The target is a response regulator receiver domain-containing protein from Bacteroidota: METISTPLQKRQALEPLHVLLIGNNPIDMGKVLDKLHQVRSQKMDTEIAFDLKSILERLIRFRPNFILIDDNIGKRELLETVNELSTHNKTKDIPITVLKNSNYHEALASGSILDYLLKQNLSAEDLYNTIKNSLRFRRTQLYLYQAYKKRKKQLMEYMQ

The starting design is an 86-residue minibinder: SEARRQALKQILKDLQALLAKVRAFKQFTQNIIAGIKRQLAATSDGYDREVLRLIIEAFENFLQKTINLEALVIQAIREAKAAIAS

Predicted complex (target, then binder):
Amino acid sequence: METISTPLQKRQALEPLHVLLIGNNPIDMGKVLDKLHQVRSQKMDTEIAFDLKSILERLIRFRPNFILIDDNIGKRELLETVNELSTHNKTKDIPITVLKNSNYHEALASGSILDYLLKQNLSAEDLYNTIKNSLRFRRTQLYLYQAYKKRKKQLMEYMQ
Amino acid sequence: SEARRQALKQILKDLQALLAKVRAFKQFTQNIIAGIKRQLAATSDGYDREVLRLIIEAFENFLQKTINLEALVIQAIREAKAAIAS
Repeated sequence: METISTPLQKRQALEPLHVLLIGNNPIDMGKVLDKLHQVRSQKMDTEIAFDLKSILERLIRFRPNFILIDDNIGKRELLETVNELSTHNKTKDIPITVLKNSNYHEALASGSILDYLLKQNLSAEDLYNTIKNSLRFRRTQLYLYQAYKKRKKQLMEYMQ
Repeated sequence: SEARRQALKQILKDLQALLAKVRAFKQFTQNIIAGIKRQLAATSDGYDREVLRLIIEAFENFLQKTINLEALVIQAIREAKAAIAS
């Protein structure tokens, strides 16, 4: 696997987390929030939503950099939510992590980084690695696009 | 002018370095997709397979955005070369 640019790596430990947590079971959401609290990262802002309407309401003022979806919202709602998040200006560039809840917690061994977790194994290490790699992925996308825009602007100044 | 030509040559060098970084990120995203596809192939539960397919589709959209950016950088390189030659 090829190495990603180091500038993003140098800054990721200082950036606050803006987590959009999506699920429709308050007890399960509380457990996820407890695991998020155990992550040894910087400050965290969490917004909770349970359907597309509440997601869009949160997005009026909230700019997430990490998204977790509990699969207990249902198969149709999951598809619609992923599709909407993939096209919305505030979320289209954020990788989505899906958590398999309750029905699978005893079978979980580990999650992989940036491969979305389908198991309810929410070890603090797996969650931390998923958060770290999602932020790295998003920061790299933004950096590369902004670098292109800067160089294109410079080039245009000399072409006219 | 010589100053214009030197500036364009520096922009070209920066664009070429950017292209390498974009291609590395494209490969990184492709590797993620390949990993999720391997997980899908090892998954027998129908619901789990459907969720994995949705995740693959989301990452393929990210990959397409990276491919589009690669094309934009390549075109900017061509434009810089043409401007240097003129």

The site includes a helical stretch of the target from Phe137 to Tyr158, along with strands and loops between Lys100 and Leu118. Two binder helices lie against it. All structures and binding outcomes here are computed predictions, and none has been measured. Each mutant is compared with the parent sequence, meaning the best design up to that point.

Problem: What does L69V, in helix 2, do to binding?

Solution: Predicted binding is about the same, so the parent sequence stays. Leu69 rests against target Leu144, Tyr145 and Tyr148, while the shorter valine reaches only Tyr145. The pose shifts and new contacts form, including a hydrogen bond from binder Thr66 to target Gln141, which may offset the loss.

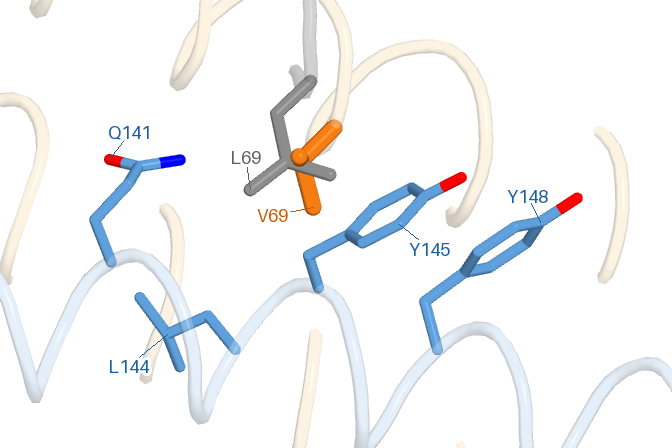
L69V is shown with the old side chain gray, the new one orange, and target Gln141, Leu144, Tyr145 and Tyr148 blue. The close-ups each come from a single predicted structure, whose polar contacts are dashed; the text goes by what most predictions agree on, which may be fewer bonds.

Problem: How does F59V, also in helix 2, compare?

Solution: It comes out level in the prediction and is not kept. Phe59 meets target Phe137, whereas valine has no steady partner. Other binder residues also cover Phe137, which may make this ring dispensable.

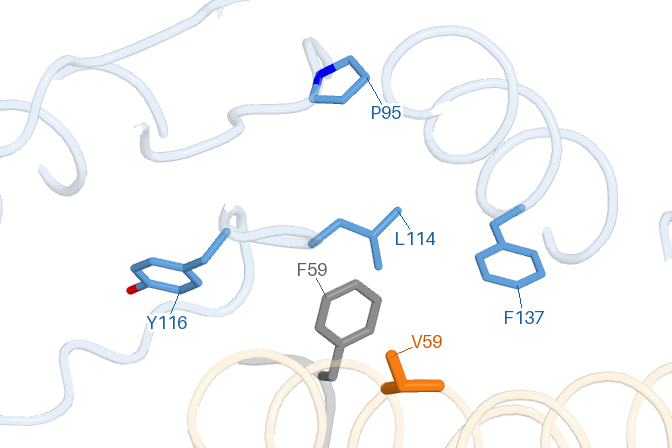
F59V is shown with target Pro95, Leu114, Tyr116 and Phe137.

Problem: What happens when helix 1 takes K21E and R38Y together?

Solution: The mutant is predicted to bind better and becomes the parent sequence. Lys21 hydrogen-bonds to target Tyr143, while Glu21 in this model only grazes target Pro7, Tyr143 and Leu144. Position 38 makes no lasting target contact before or after. The contacts do not explain the gain, and neither substitution can be credited alone.

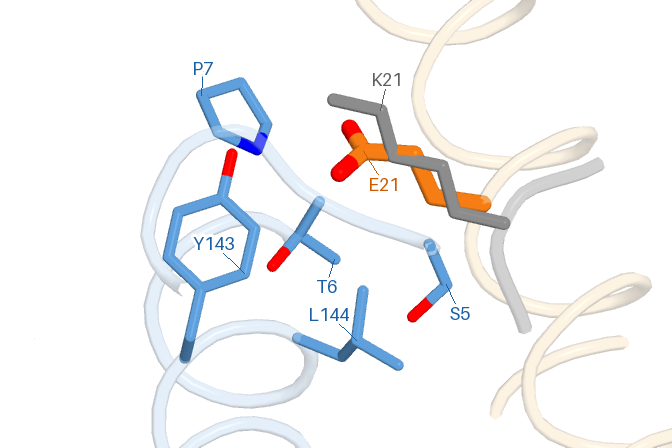
K21E is shown with target Pro7, Tyr143 and Leu144.

Problem: How does I55R, in helix 2, fare?

Solution: Predicted binding is far stronger, and the substitution is carried forward. Ile55 only brushes target Asp115. Arginine forms a salt bridge with it and lies against target Tyr116, so pairing an acidic residue with a long, positive side chain probably explains much of the gain. Elsewhere, binder Phe28 picks up target Met1, and binder Tyr47 hydrogen-bonds to the backbone of target Ser102.

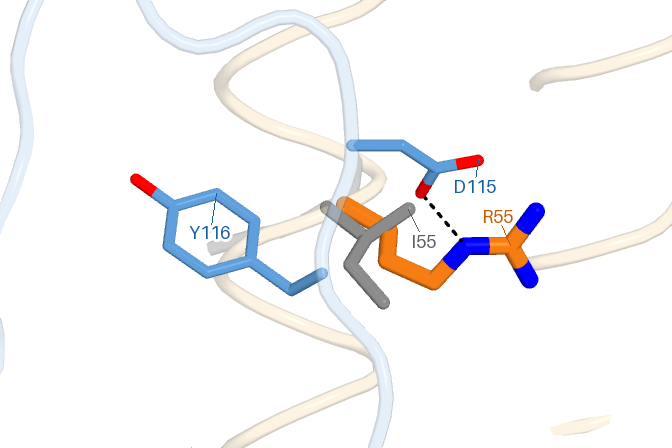
I55R is shown with target Asp115 and Tyr116, the old binder laid onto the new pose.

Problem: What is the effect of A58Y, one turn farther along?

Solution: Predicted affinity is far lower, so Ala58 stays. Alanine lightly touches target Ile113, Leu114 and Tyr116. Tyrosine presses against Leu114, and the bond from binder Tyr47 to target Ser102 disappears. The large, rigid ring may not fit without disturbing the helix's position.

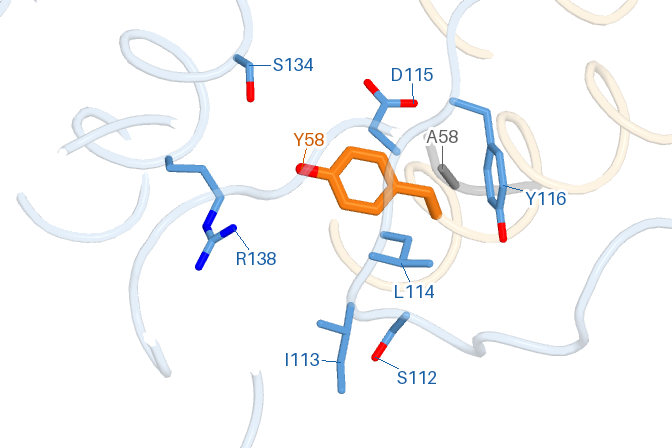
A58Y is shown with target Ile113, Leu114, Asp115 and Tyr116.

Problem: Does E50D, in helix 2, change binding?

Solution: The prediction is essentially unchanged, and Glu50 remains. Glutamate skims target Lys100, His105 and Ala107, and the shorter aspartate skims only His105. With the charge preserved and the contacts so light, there is probably little to lose.

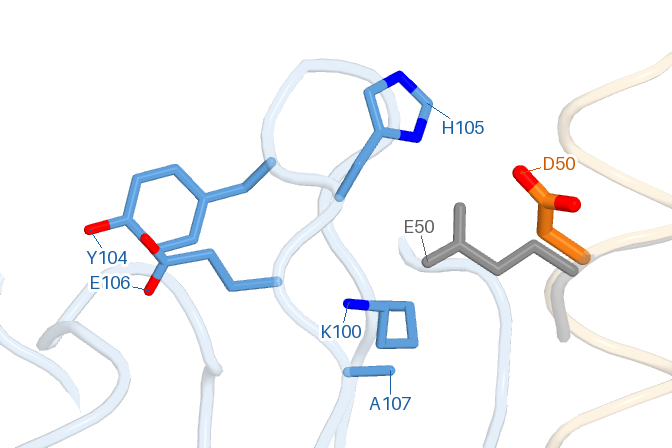
E50D is shown with target Lys100, His105 and Ala107.

Problem: What follows from V73E, late in helix 2?

Solution: Predicted affinity is similar, and the parent sequence stands. Both side chains lean on target Tyr148, although binder Phe28 loses target Met1 in the mutant. Glutamate's methylene groups may supply the nonpolar surface that valine provides.

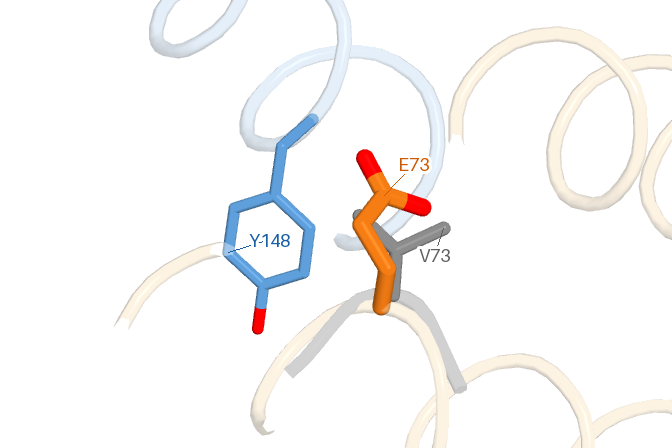
V73E is shown with target Tyr148.

Problem: How does L8T, early in helix 1, perform?

Solution: It is predicted to bind about as well and is not adopted. Leu8 sits against target Tyr158, while the smaller, more polar threonine only grazes that ring and target Leu155. Binder Phe28 and Glu79 also lose target Met1 and Met159, respectively, suggesting that these contacts contribute little.

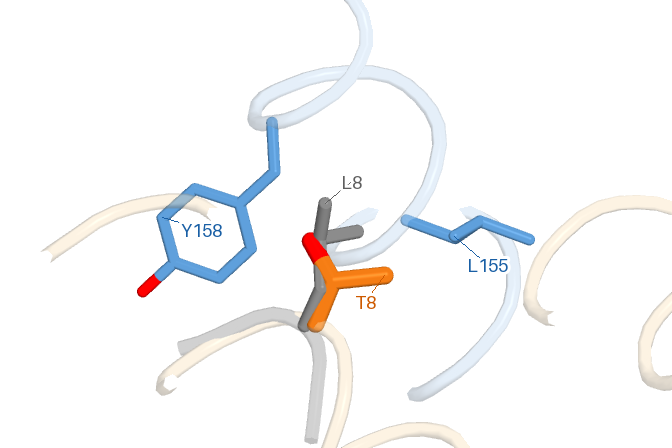
L8T is shown with target Leu155 and Tyr158.

Problem: What does A80Q do near the end of helix 2?

Solution: Predicted binding hardly moves, so Ala80 stays. Alanine and glutamine both contact target Leu155, though the mutant loses the contact between binder Glu79 and target Met159. There seems to be room for a longer side chain but no reward for it.

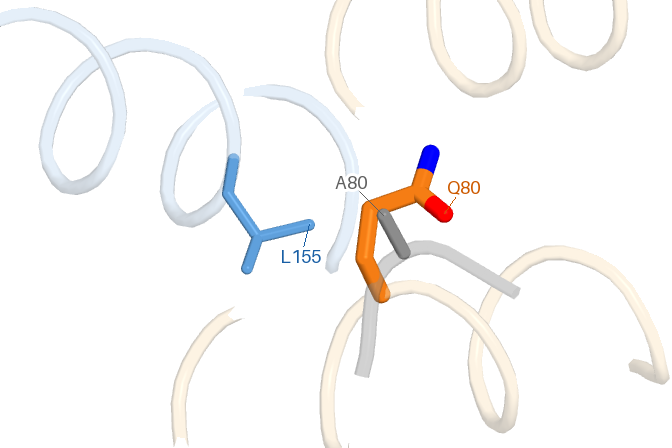
A80Q is shown with target Leu155.

Problem: What is the result of F25Y, in helix 1?

Solution: The mutant comes out behind in the prediction and is dropped. Phe25 nestles among target Phe137, Thr140, Gln141 and Leu144. Tyrosine loses Gln141, which binder Phe62 now meets, and binder Phe28 loses target Met1. The added hydroxyl may be hard to accommodate here without a hydrogen-bond partner.

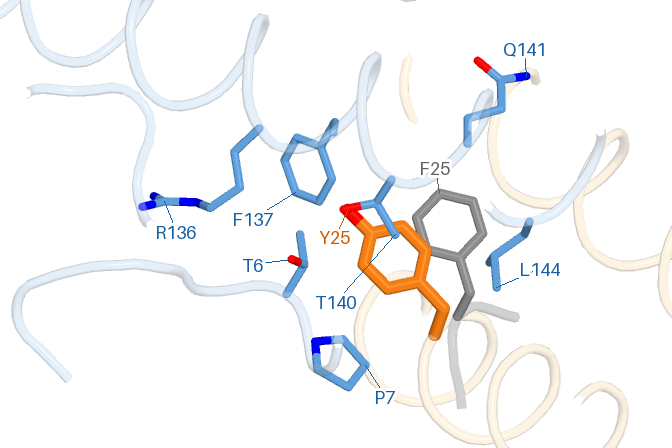
F25Y is shown with target Phe137, Thr140, Gln141 and Leu144.

Problem: How does L54Y, in helix 2, compare?

Solution: Predicted binding is weaker, and Leu54 is retained. Leucine lies against target Lys100 and Tyr116. Tyrosine keeps both, adds target Glu106 and Ala107, and hydrogen-bonds to the backbone of target His105 and Ala107. Binder Lys65 also gains a bond to the backbone of target Gly111. These extra contacts do not explain the decline, though fitting the ring against the loop may carry a cost.

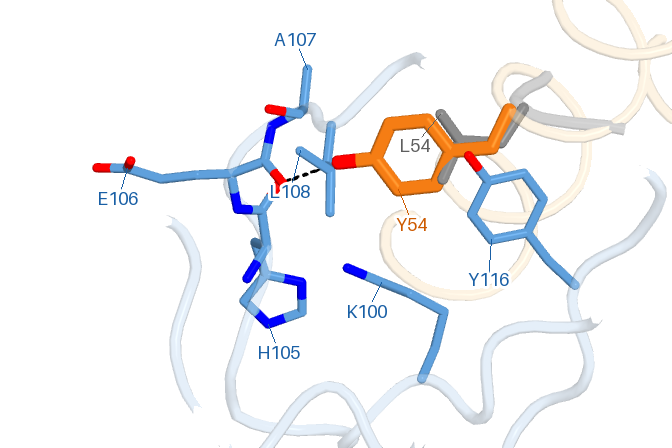
L54Y is shown with target Lys100, His105, Glu106, Ala107 and Tyr116.

Problem: What happens with E21V in helix 1 and L72Y in helix 2?

Solution: The pair is predicted to bind worse, and neither is kept. In the current parent sequence, Glu21 rests on target Tyr143 and hydrogen-bonds to it. Valine cannot make that bond and meets target Leu144 instead. Position 72 contacts target Tyr148 either way. The lost bond is a plausible cause, but the two substitutions are not tested separately.

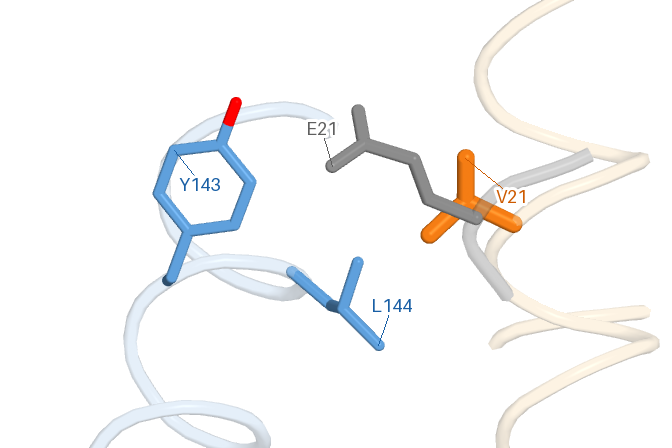
E21V is shown with target Tyr143 and Leu144.

Problem: How do A58I and K65W, both in helix 2, fare together?

Solution: Predicted affinity is about equal, leaving the parent sequence in place. Isoleucine fits against target Ile113 through Tyr116, where alanine makes only light contact. Trp65 lies on target Gln141 and Tyr145, replacing a backbone hydrogen bond to Tyr145. Gains may be cancelled by losses, such as binder Thr29 leaving target Phe137 and binder Val51 leaving target Lys100. In this pairing at least, position 58 tolerates something larger than alanine.

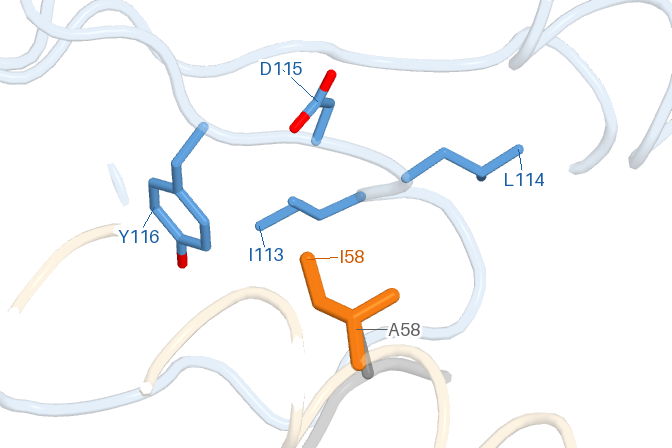
A58I is shown with target Ile113, Leu114, Asp115 and Tyr116.

Problem: What is the effect of F62Q, in the middle of helix 2?

Solution: This mutant comes out ahead in the prediction and becomes the parent sequence. Glutamine preserves phenylalanine's contacts with target Leu114 and Phe137, and adds hydrogen bonds to target Gln141 and the backbone of target Gly111. Binder Lys65 also bonds to that backbone, while binder Phe28 loses target Met1. The amide probably helps by satisfying polar groups that a phenyl ring cannot.

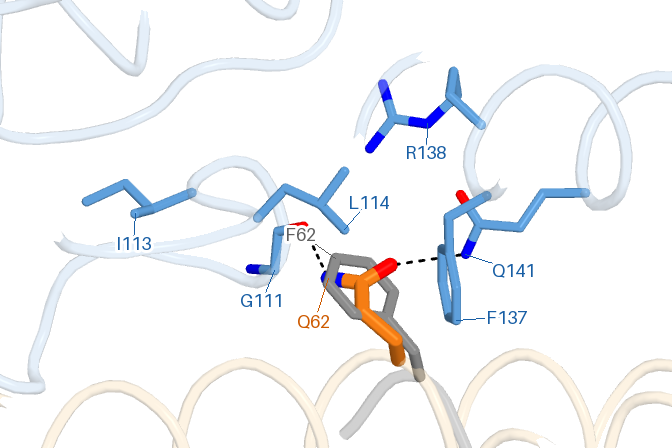
F62Q is shown with target Gly111, Leu114, Phe137 and Gln141.

Problem: Does A17E, in helix 1, change binding?

Solution: Predicted binding is much the same, so Ala17 stays. Neither side chain holds a contact with the target, which likely explains the indifference. Binder Tyr47 gains a contact with target His105 without evident benefit.

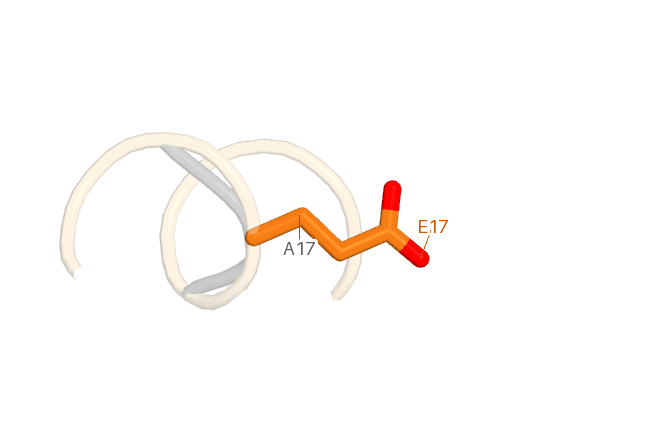
A17E is shown with no target residue close enough to be drawn.

The best design overall carries K21E, R38Y, I55R and F62Q, and is predicted to bind far better than the start: SEARRQALKQILKDLQALLAEVRAFKQFTQNIIAGIKYQLAATSDGYDREVLRLRIEAFENQLQKTINLEALVIQAIREAKAAIAS

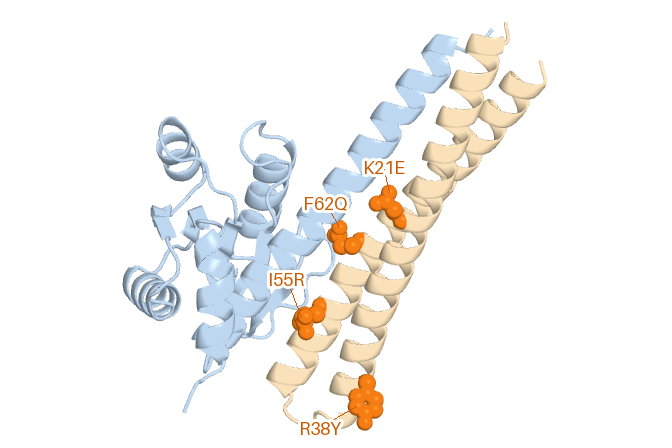
The final complex is shown with the target pale blue, the binder pale orange, and the side chains changed by K21E, R38Y, I55R and F62Q as orange spheres.

The predictions favor a binder that lays nonpolar side chains along the target helix. Binder Ile11, Leu18, Val22, Phe25 and Leu69 help cover the stretch from target Phe137 to Tyr158, with phenylalanine preferred over tyrosine at position 25. Beside that surface, the predictions favor polar side chains that also pack closely: arginine at binder position 55 for target Asp115 and Tyr116, and glutamine at 62 for target Gly111 and Gln141. Glutamate at 21, facing target Tyr143, may help too, though the evidence comes only from paired substitutions.

The single substitutions tried at binder positions 8, 17, 50, 59, 69, 73 and 80 make little predicted difference. The ones to avoid are tyrosine at 25, at 54 and especially at 58, where the predictions prefer phenylalanine, leucine and alanine, respectively, even when the larger side chain touches more of the target.